The starting design was a 70-residue minibinder that lay with two helices against a NifB/NifX family molybdenum-iron cluster-binding protein from Aminiphilus. All structures and binding effects described here are computational predictions, not measurements.

Target sequence: MIAVSAEEAHASSDVSSRFARAPFVLLFSDEGVFSEALVGEGGVDSGAGGTMVRKLAERGVTDVLLPQVGPKAGAALAAAGMHAWGLFGDAWSAERAVRAFLAGELREMPL

Starting design: MSELVREAEDMAIIVEILRARYQRAVREGGGPGSPRARRVLRIRNRARRFLGRLRREVREEEAREAAANQ

Predicted starting complex, target first:
């Protein structure tokens, strides 16, 4: 499963820079088919990154596509054995991000 | 304190998920010595060490709070 932080609960949504506190996190199959939208952890006071990583792990996520990752979320991703891929530059849609990932066009972010 | 406890609880669930993944990798990958099983084992061991650090921090915070109440 591939995860993408998003502003809306649909595959063509703009990517959100706020990973765990994004309005949604969208799940795609390894073939790039939209599967599920998770509501972000924006309502929790602390620990949103770890909670989101747990929920992604429960759903078999191995790869996360996002513009940036903070040190706490990065530590949780690394501990879960997930890979983060950078969405640098201009605005991205979730579908575009997934296509770029499957085409091998994204660079892995060190965690 | 509640942040540390939540972080430890979430990481404990992740460690259990990785344990199940390791067991699958052993079954499907031809045993515990296979490259797939060894890779998953390394990930699980890293997660277990991280969980250990979180749990130690929880105990240390509890001790500091107990000492402050004397």
């Amino acid at each position: 499963m591939i995860a993408v932080s998003a502003e809306e609960a649909h595959a063509s949504s703009d990517v959100s820079s706020r990973f765990a506190r994004a309005p949604f996190v969208l799940l795609f199959s390894d073939e790039g088919v939209f599967s599920e939208a998770l509501v972000g952890e924006g309502g929790v006071d602390s620990g949103a990154g770890g909670t989101m990583v747990r929920k992604l792990a429960e759903r078999g996520v191995t790869d996360v596509l996002l513009p940036q990752v903070g040190p706490k979320a990065g530590a949780a991703l690394a501990a879960a054995g997930m890979h983060a891929w950078g969405l640098f530059g201009d605005a991205w849609s979730a579908e575009r991000a997934v296509r770029a990932f499957l085409a091998g066009e994204l660079r892995e972010m060190p965690l | 304190m509640s942040e540390l406890v939540r972080e430890a609880e979430d990481m404990a669930i992740i460690v259990e998920i990785l344990r199940a993944r390791y067991q699958r990798a052993v079954r499907e990958g031809g045993g515990p010595g296979s490259p797939r099983a060894r890779r998953v084992l390394r990930i699980r061991n890293r997660a277990r060490r991280f969980l250990g650090r979180l749990r130690r921090e929880v105990r240390e915070e509890e001790a500091r709070e107990a000492a402050a109440n004397q």

Helix 1 of the binder made most of the contacts. Its E3 and R6 met the target's S46 loop, and its D10 paired with target R54. Binder M11, I13, I14 and I17 lay against the target's helices, while I43, R46 and F50 of helix 2 covered the target stretch from A78 to G81.

## Design 1: M11F+F50G

M11F+F50G was strongly disfavored by the calculation. Binder M11 and F50 had both rested on target A79, and the variant could not be placed reliably. Glycine removes the ring from helix 2 and tends to weaken helices, but this design alone could not assign blame to either mutation.

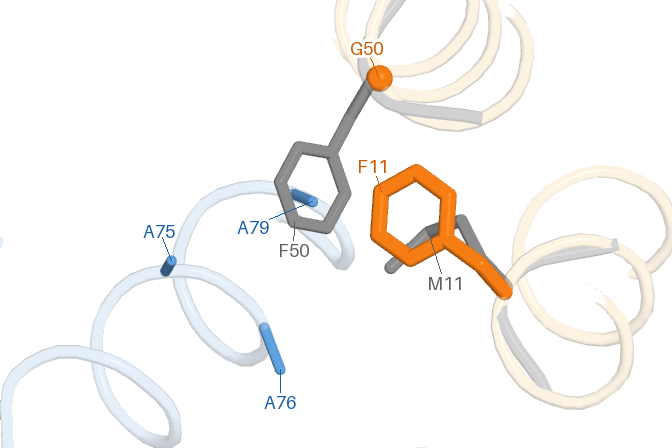
M11F+F50G laid onto the earlier pose beside target A75, A76 and A79, with old side chains gray, new ones orange and target residues blue. Only one of the repeated predictions is pictured each time, with dashes for its possible hydrogen bonds; the discussion ignores those that don't recur across predictions.

## Design 2: I17E

I17E ranked far lower than the starting design. The isoleucine in helix 1 had packed against target A57 and E58, and with glutamate the binding mode became uncertain. A negative charge probably suited neither the nonpolar alanine nor the acidic E58.

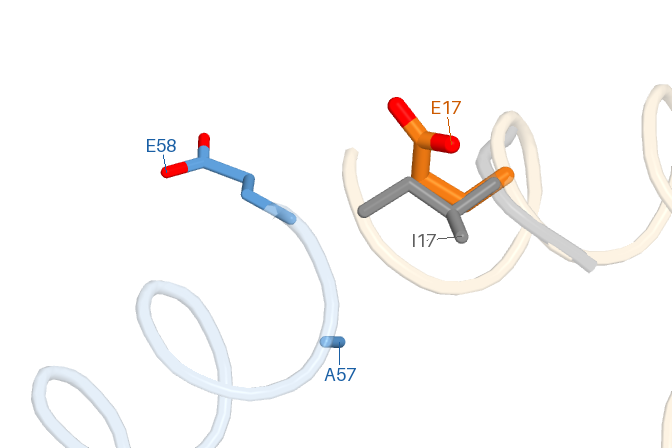
I17E laid onto the earlier pose, with target A57 and E58.

## Design 3: E3V

E3V left the ranking about level, so it was not kept. Valine, near the start of helix 1, still touched target S46 but gave up the glutamate's salt bridge to target K72. That ion pair apparently contributed little.

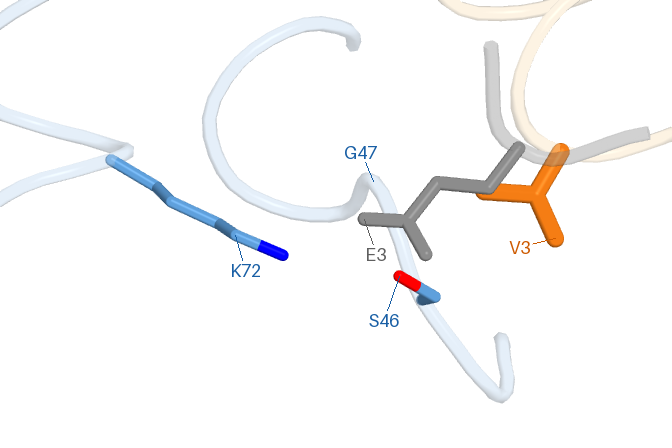
E3V with target S46, G47 and K72.

## Design 4: I43E

I43E was predicted to destabilize the complex severely. I43 of helix 2 had lain over target G81, and no dependable pose emerged without it. Glycine has no side chain to pair with a carboxylate, so glutamate may have lost water there with little in return.

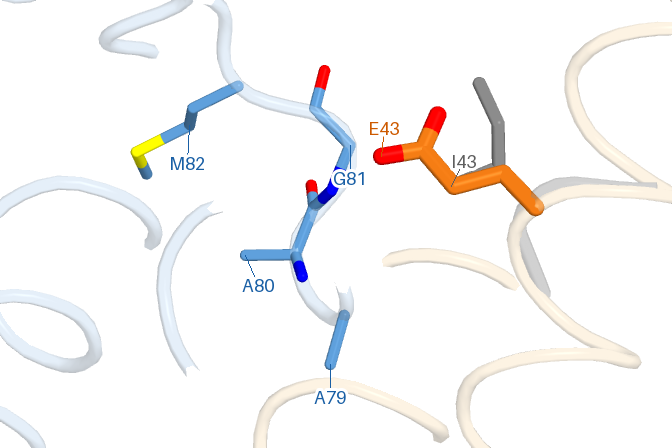
I43E laid onto the earlier pose, with target A79, A80, G81 and M82.

## Design 5: M11F

On its own, M11F ranked about even with the starting design and was set aside. The ring kept methionine's contact with target A79 and also reached A76. Since this mutation was tolerated, F50G was the likely cause of the large drop in design 1.

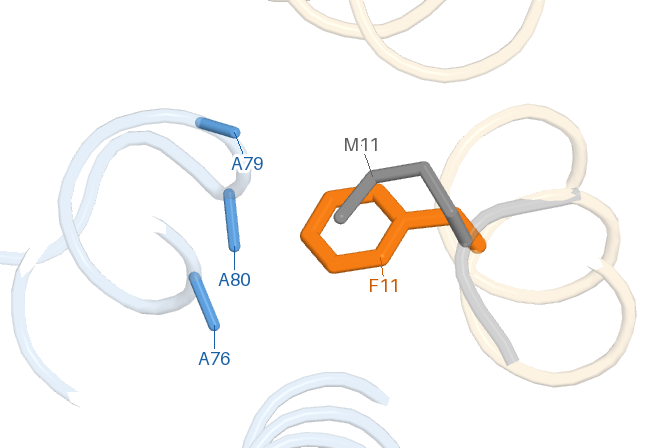
M11F with target A76, A79 and A80.

## Design 6: R21N

R21N ranked worse. The arginine in helix 1 had only grazed target A80, yet the asparagine variant had no well-defined placement. Arginine's reach or charge may have mattered, but so light a contact did not explain the result.

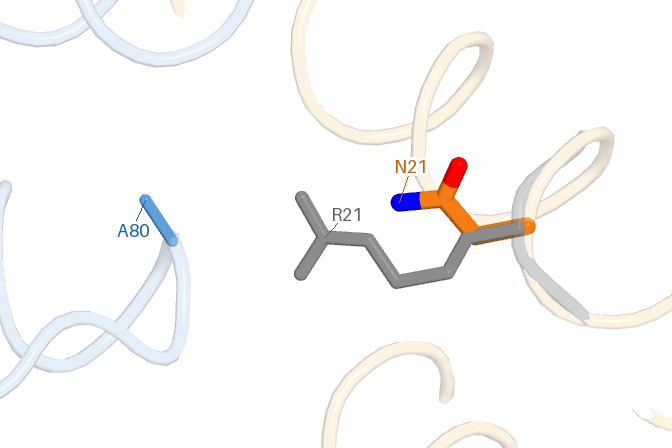
R21N laid onto the earlier pose, with target A80.

## Design 7: D10S

D10S was expected to hurt binding. Binder D10 had packed on target G50, T51 and R54, hydrogen-bonded to the side chain and backbone of T51, and formed a salt bridge with R54. Neutral serine cannot supply that ion pair, which may be why its pose was left in doubt.

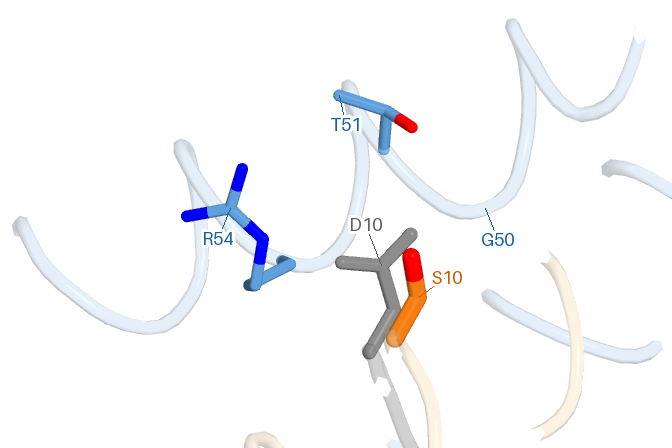
D10S with target G50, T51 and R54.

## Design 8: D10T

The calculation disfavored D10T heavily, and again offered no trustworthy arrangement of the chains. Like serine, threonine puts a hydroxyl where a carboxylate had served target T51 and R54. Its branching next to the backbone, awkward within a helix, may have added to the cost.

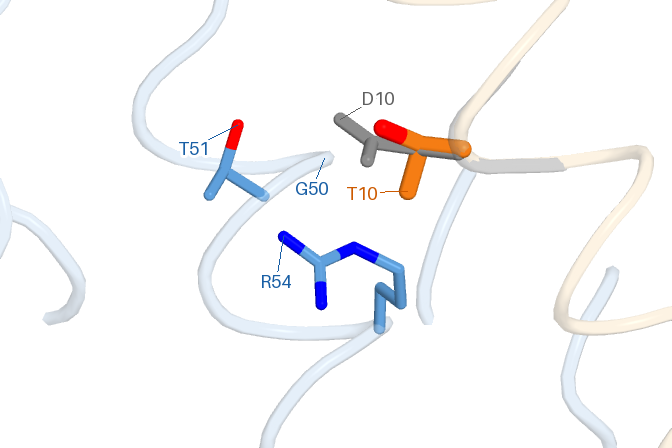
D10T laid onto the earlier pose, with target G50, T51 and R54.

## Design 9: I17R

I17R ranked far worse. Arginine might in principle have paired with target E58, but isoleucine's packing on A57 and E58 gave way to an unreliable pose. With both charges disfavored, this position appeared to need a nonpolar side chain.

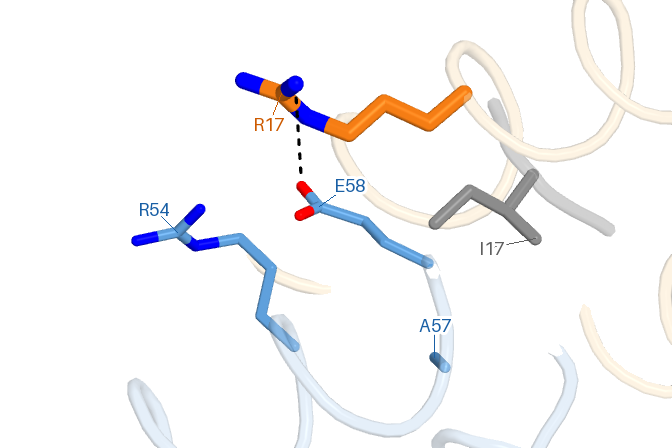
I17R with target R54, A57 and E58.

## Design 10: M11L

M11L was predicted to destabilize the complex. Methionine had leaned on target A79, whereas the leucine variant could not be positioned with confidence. Because phenylalanine had been tolerated, shape seemed more important than hydrophobicity alone: leucine's forked tip may have fitted less well than a flexible chain or a flat ring.

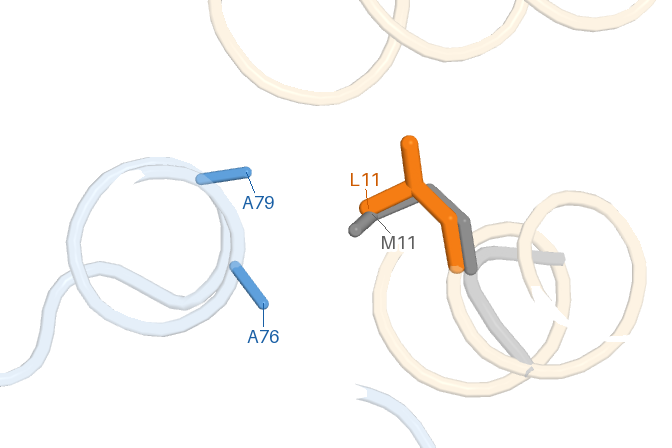
M11L laid onto the earlier pose, with target A76 and A79.

## Design 11: E3T+R46V

E3T+R46V made no appreciable difference to the ranking and was not adopted. Threonine stayed against target S46 without the salt bridge to K72, as valine had. In helix 2, binder R46 had packed on target A78, while V46 merely brushed A79. Neither lost contact seemed essential, although the mutations could have offset each other.

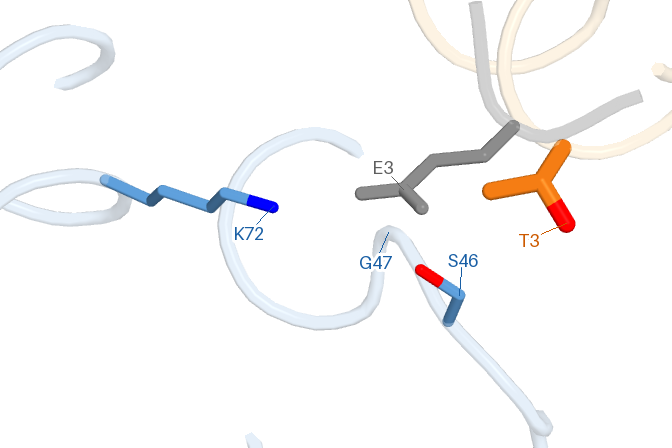
The E3T mutation with target S46, G47 and K72.

## Design 12: I14V

I14V ranked higher and replaced the starting design as the best design so far. Valine, one carbon smaller, remained against target R54 and A80 but no longer reached V53. The lost contact did not itself explain the gain; perhaps less bulk let helix 1 settle more comfortably.

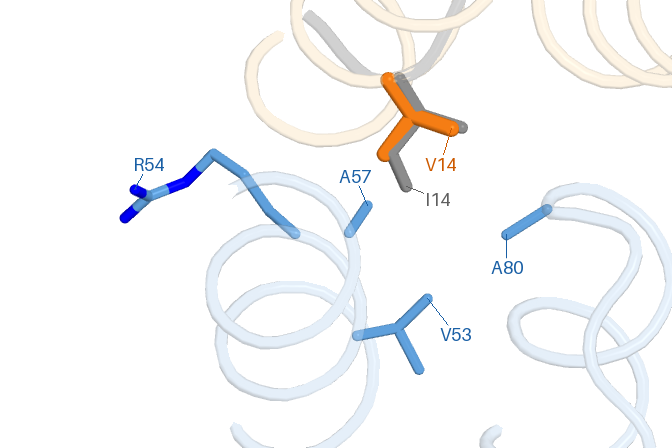
I14V with target V53, R54, A57 and A80.

## Design 13: E3P

Added to I14V, E3P was favored by the calculation and carried forward. Proline kept the contact with target S46 and lost the salt bridge to K72. Valine and threonine had done the same without benefit, so the advantage may have come from proline's rigid ring, which often suits the first turn of a helix.

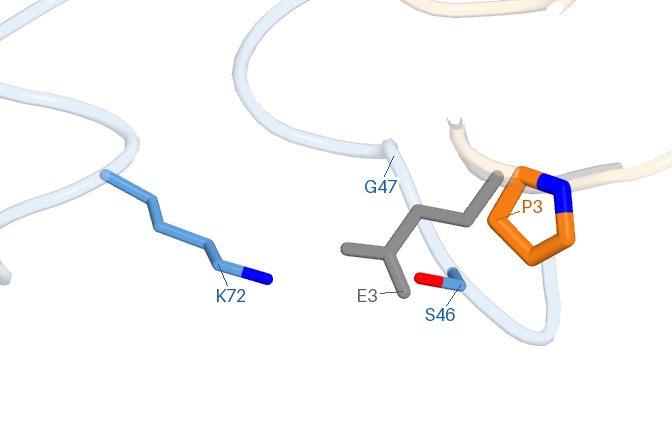
E3P with target S46, G47 and K72.

## Design 14: R6K+E7M

R6K+E7M was predicted to stabilize the complex further, giving a new best design so far. Binder R6 had hydrogen-bonded to the backbone of target S46, whereas lysine only skimmed G47 and T51. Binder E7 had scarcely met target G47 and K72, but methionine packed on G50, where the absence of a side chain leaves room for a nonpolar group.

Elsewhere, binder R21 gained a hydrogen bond to the backbone of target A57, and binder R46 took up packing on target A79 as M11 lost it. The new packing may have outweighed the lost interactions, but neither mutation was tested alone.

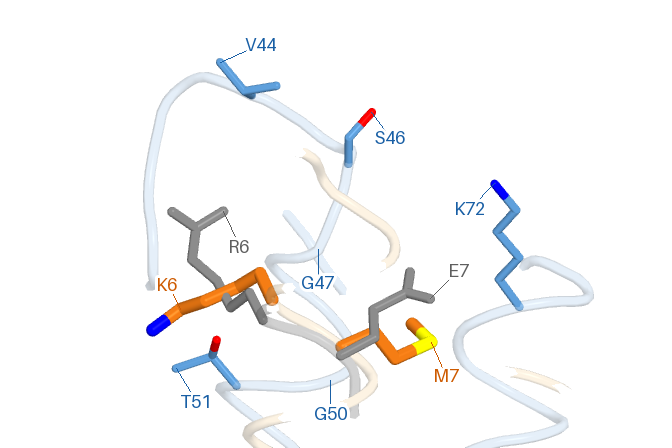
R6K+E7M with target V44, S46, G47, G50, T51 and K72.

## Design 15: G33D

With G33D, the ranking stayed close to that of the best design so far, and glycine was retained. Neither residue in this binder loop made lasting contact with the target, so the added charge presumably had little to act on.

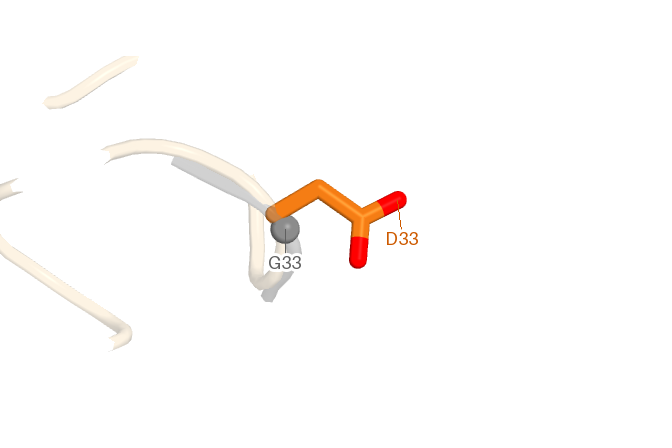
G33D, with no target residue near enough to be drawn.

## Design 16: I43V

I43V was essentially neutral in the calculation and was not kept. Valine covered target G81 as isoleucine had, and binder M7 additionally touched target K72. Set beside I43E, this suggested that nonpolar character mattered more here than exact size.

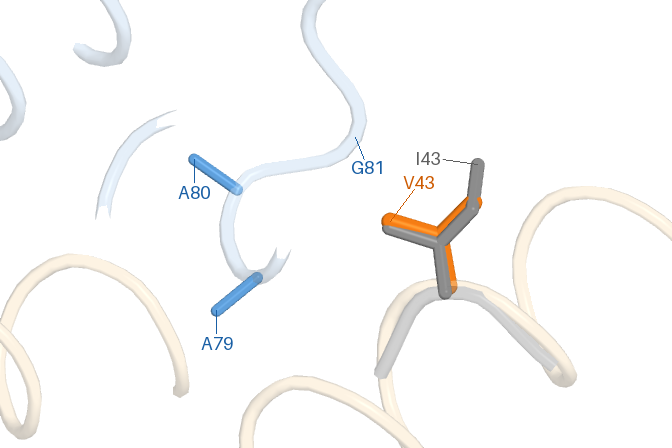
I43V with target A79, A80 and G81.

## Design 17: D10E

D10E was expected to help binding and was retained. Glutamate preserved the packing on target G50, T51 and R54, the hydrogen bond to the T51 side chain and the salt bridge to R54, though not the bond to the T51 backbone. Binder M7 also gained packing on target K72 and A76. Unlike serine and threonine, glutamate kept the charge, and its longer reach and greater helix preference may have improved the fit.

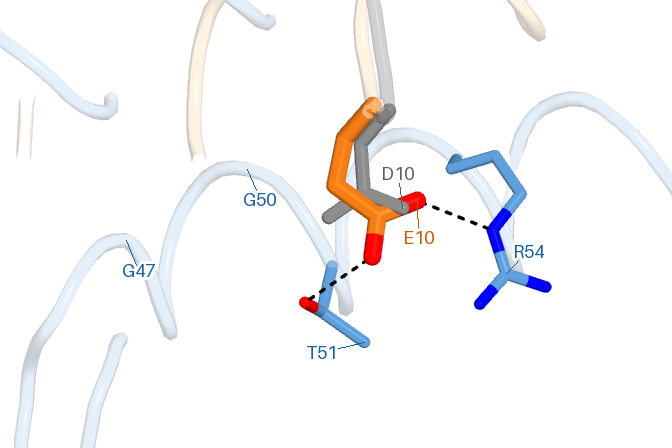
D10E with target G47, G50, T51 and R54.

## What the target wants from a binder

The best design overall carried E3P+R6K+E7M+D10E+I14V. It ranked far above the starting design, and its interface was predicted with confidence.

Final design: MSPLVKMAEEMAIVVEILRARYQRAVREGGGPGSPRARRVLRIRNRARRFLGRLRREVREEEAREAAANQ

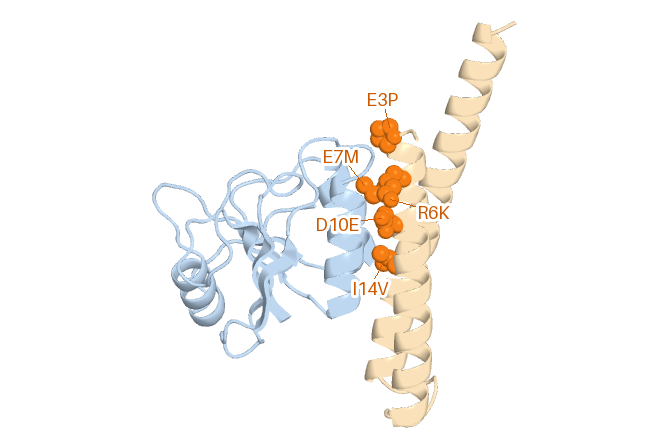
The whole final complex, with the target pale blue, the binder pale orange and side chains that differ from the start as orange spheres.

The predictions favored an acidic anchor amid mostly nonpolar packing. The anchor was binder position 10, facing target T51 and R54, where glutamate ranked best. Around it, the calculation preferred a small valine at 14 against target R54, A57 and A80, and isoleucine at 17 against A57 and E58. Methionine or phenylalanine served at 11, near target A76. On helix 2, it favored isoleucine or valine at 43 over target G81 and, by inference, keeping F50 on target A75, A76 and A79.

Toward the ends of helix 1, the predictions favored proline at 3, lysine and methionine together at 6 and 7, and the long arginine at 21. They argued against serine or threonine at 10, leucine at 11, either charge at 17, asparagine at 21, glutamate at 43 and, probably, glycine at binder position 50.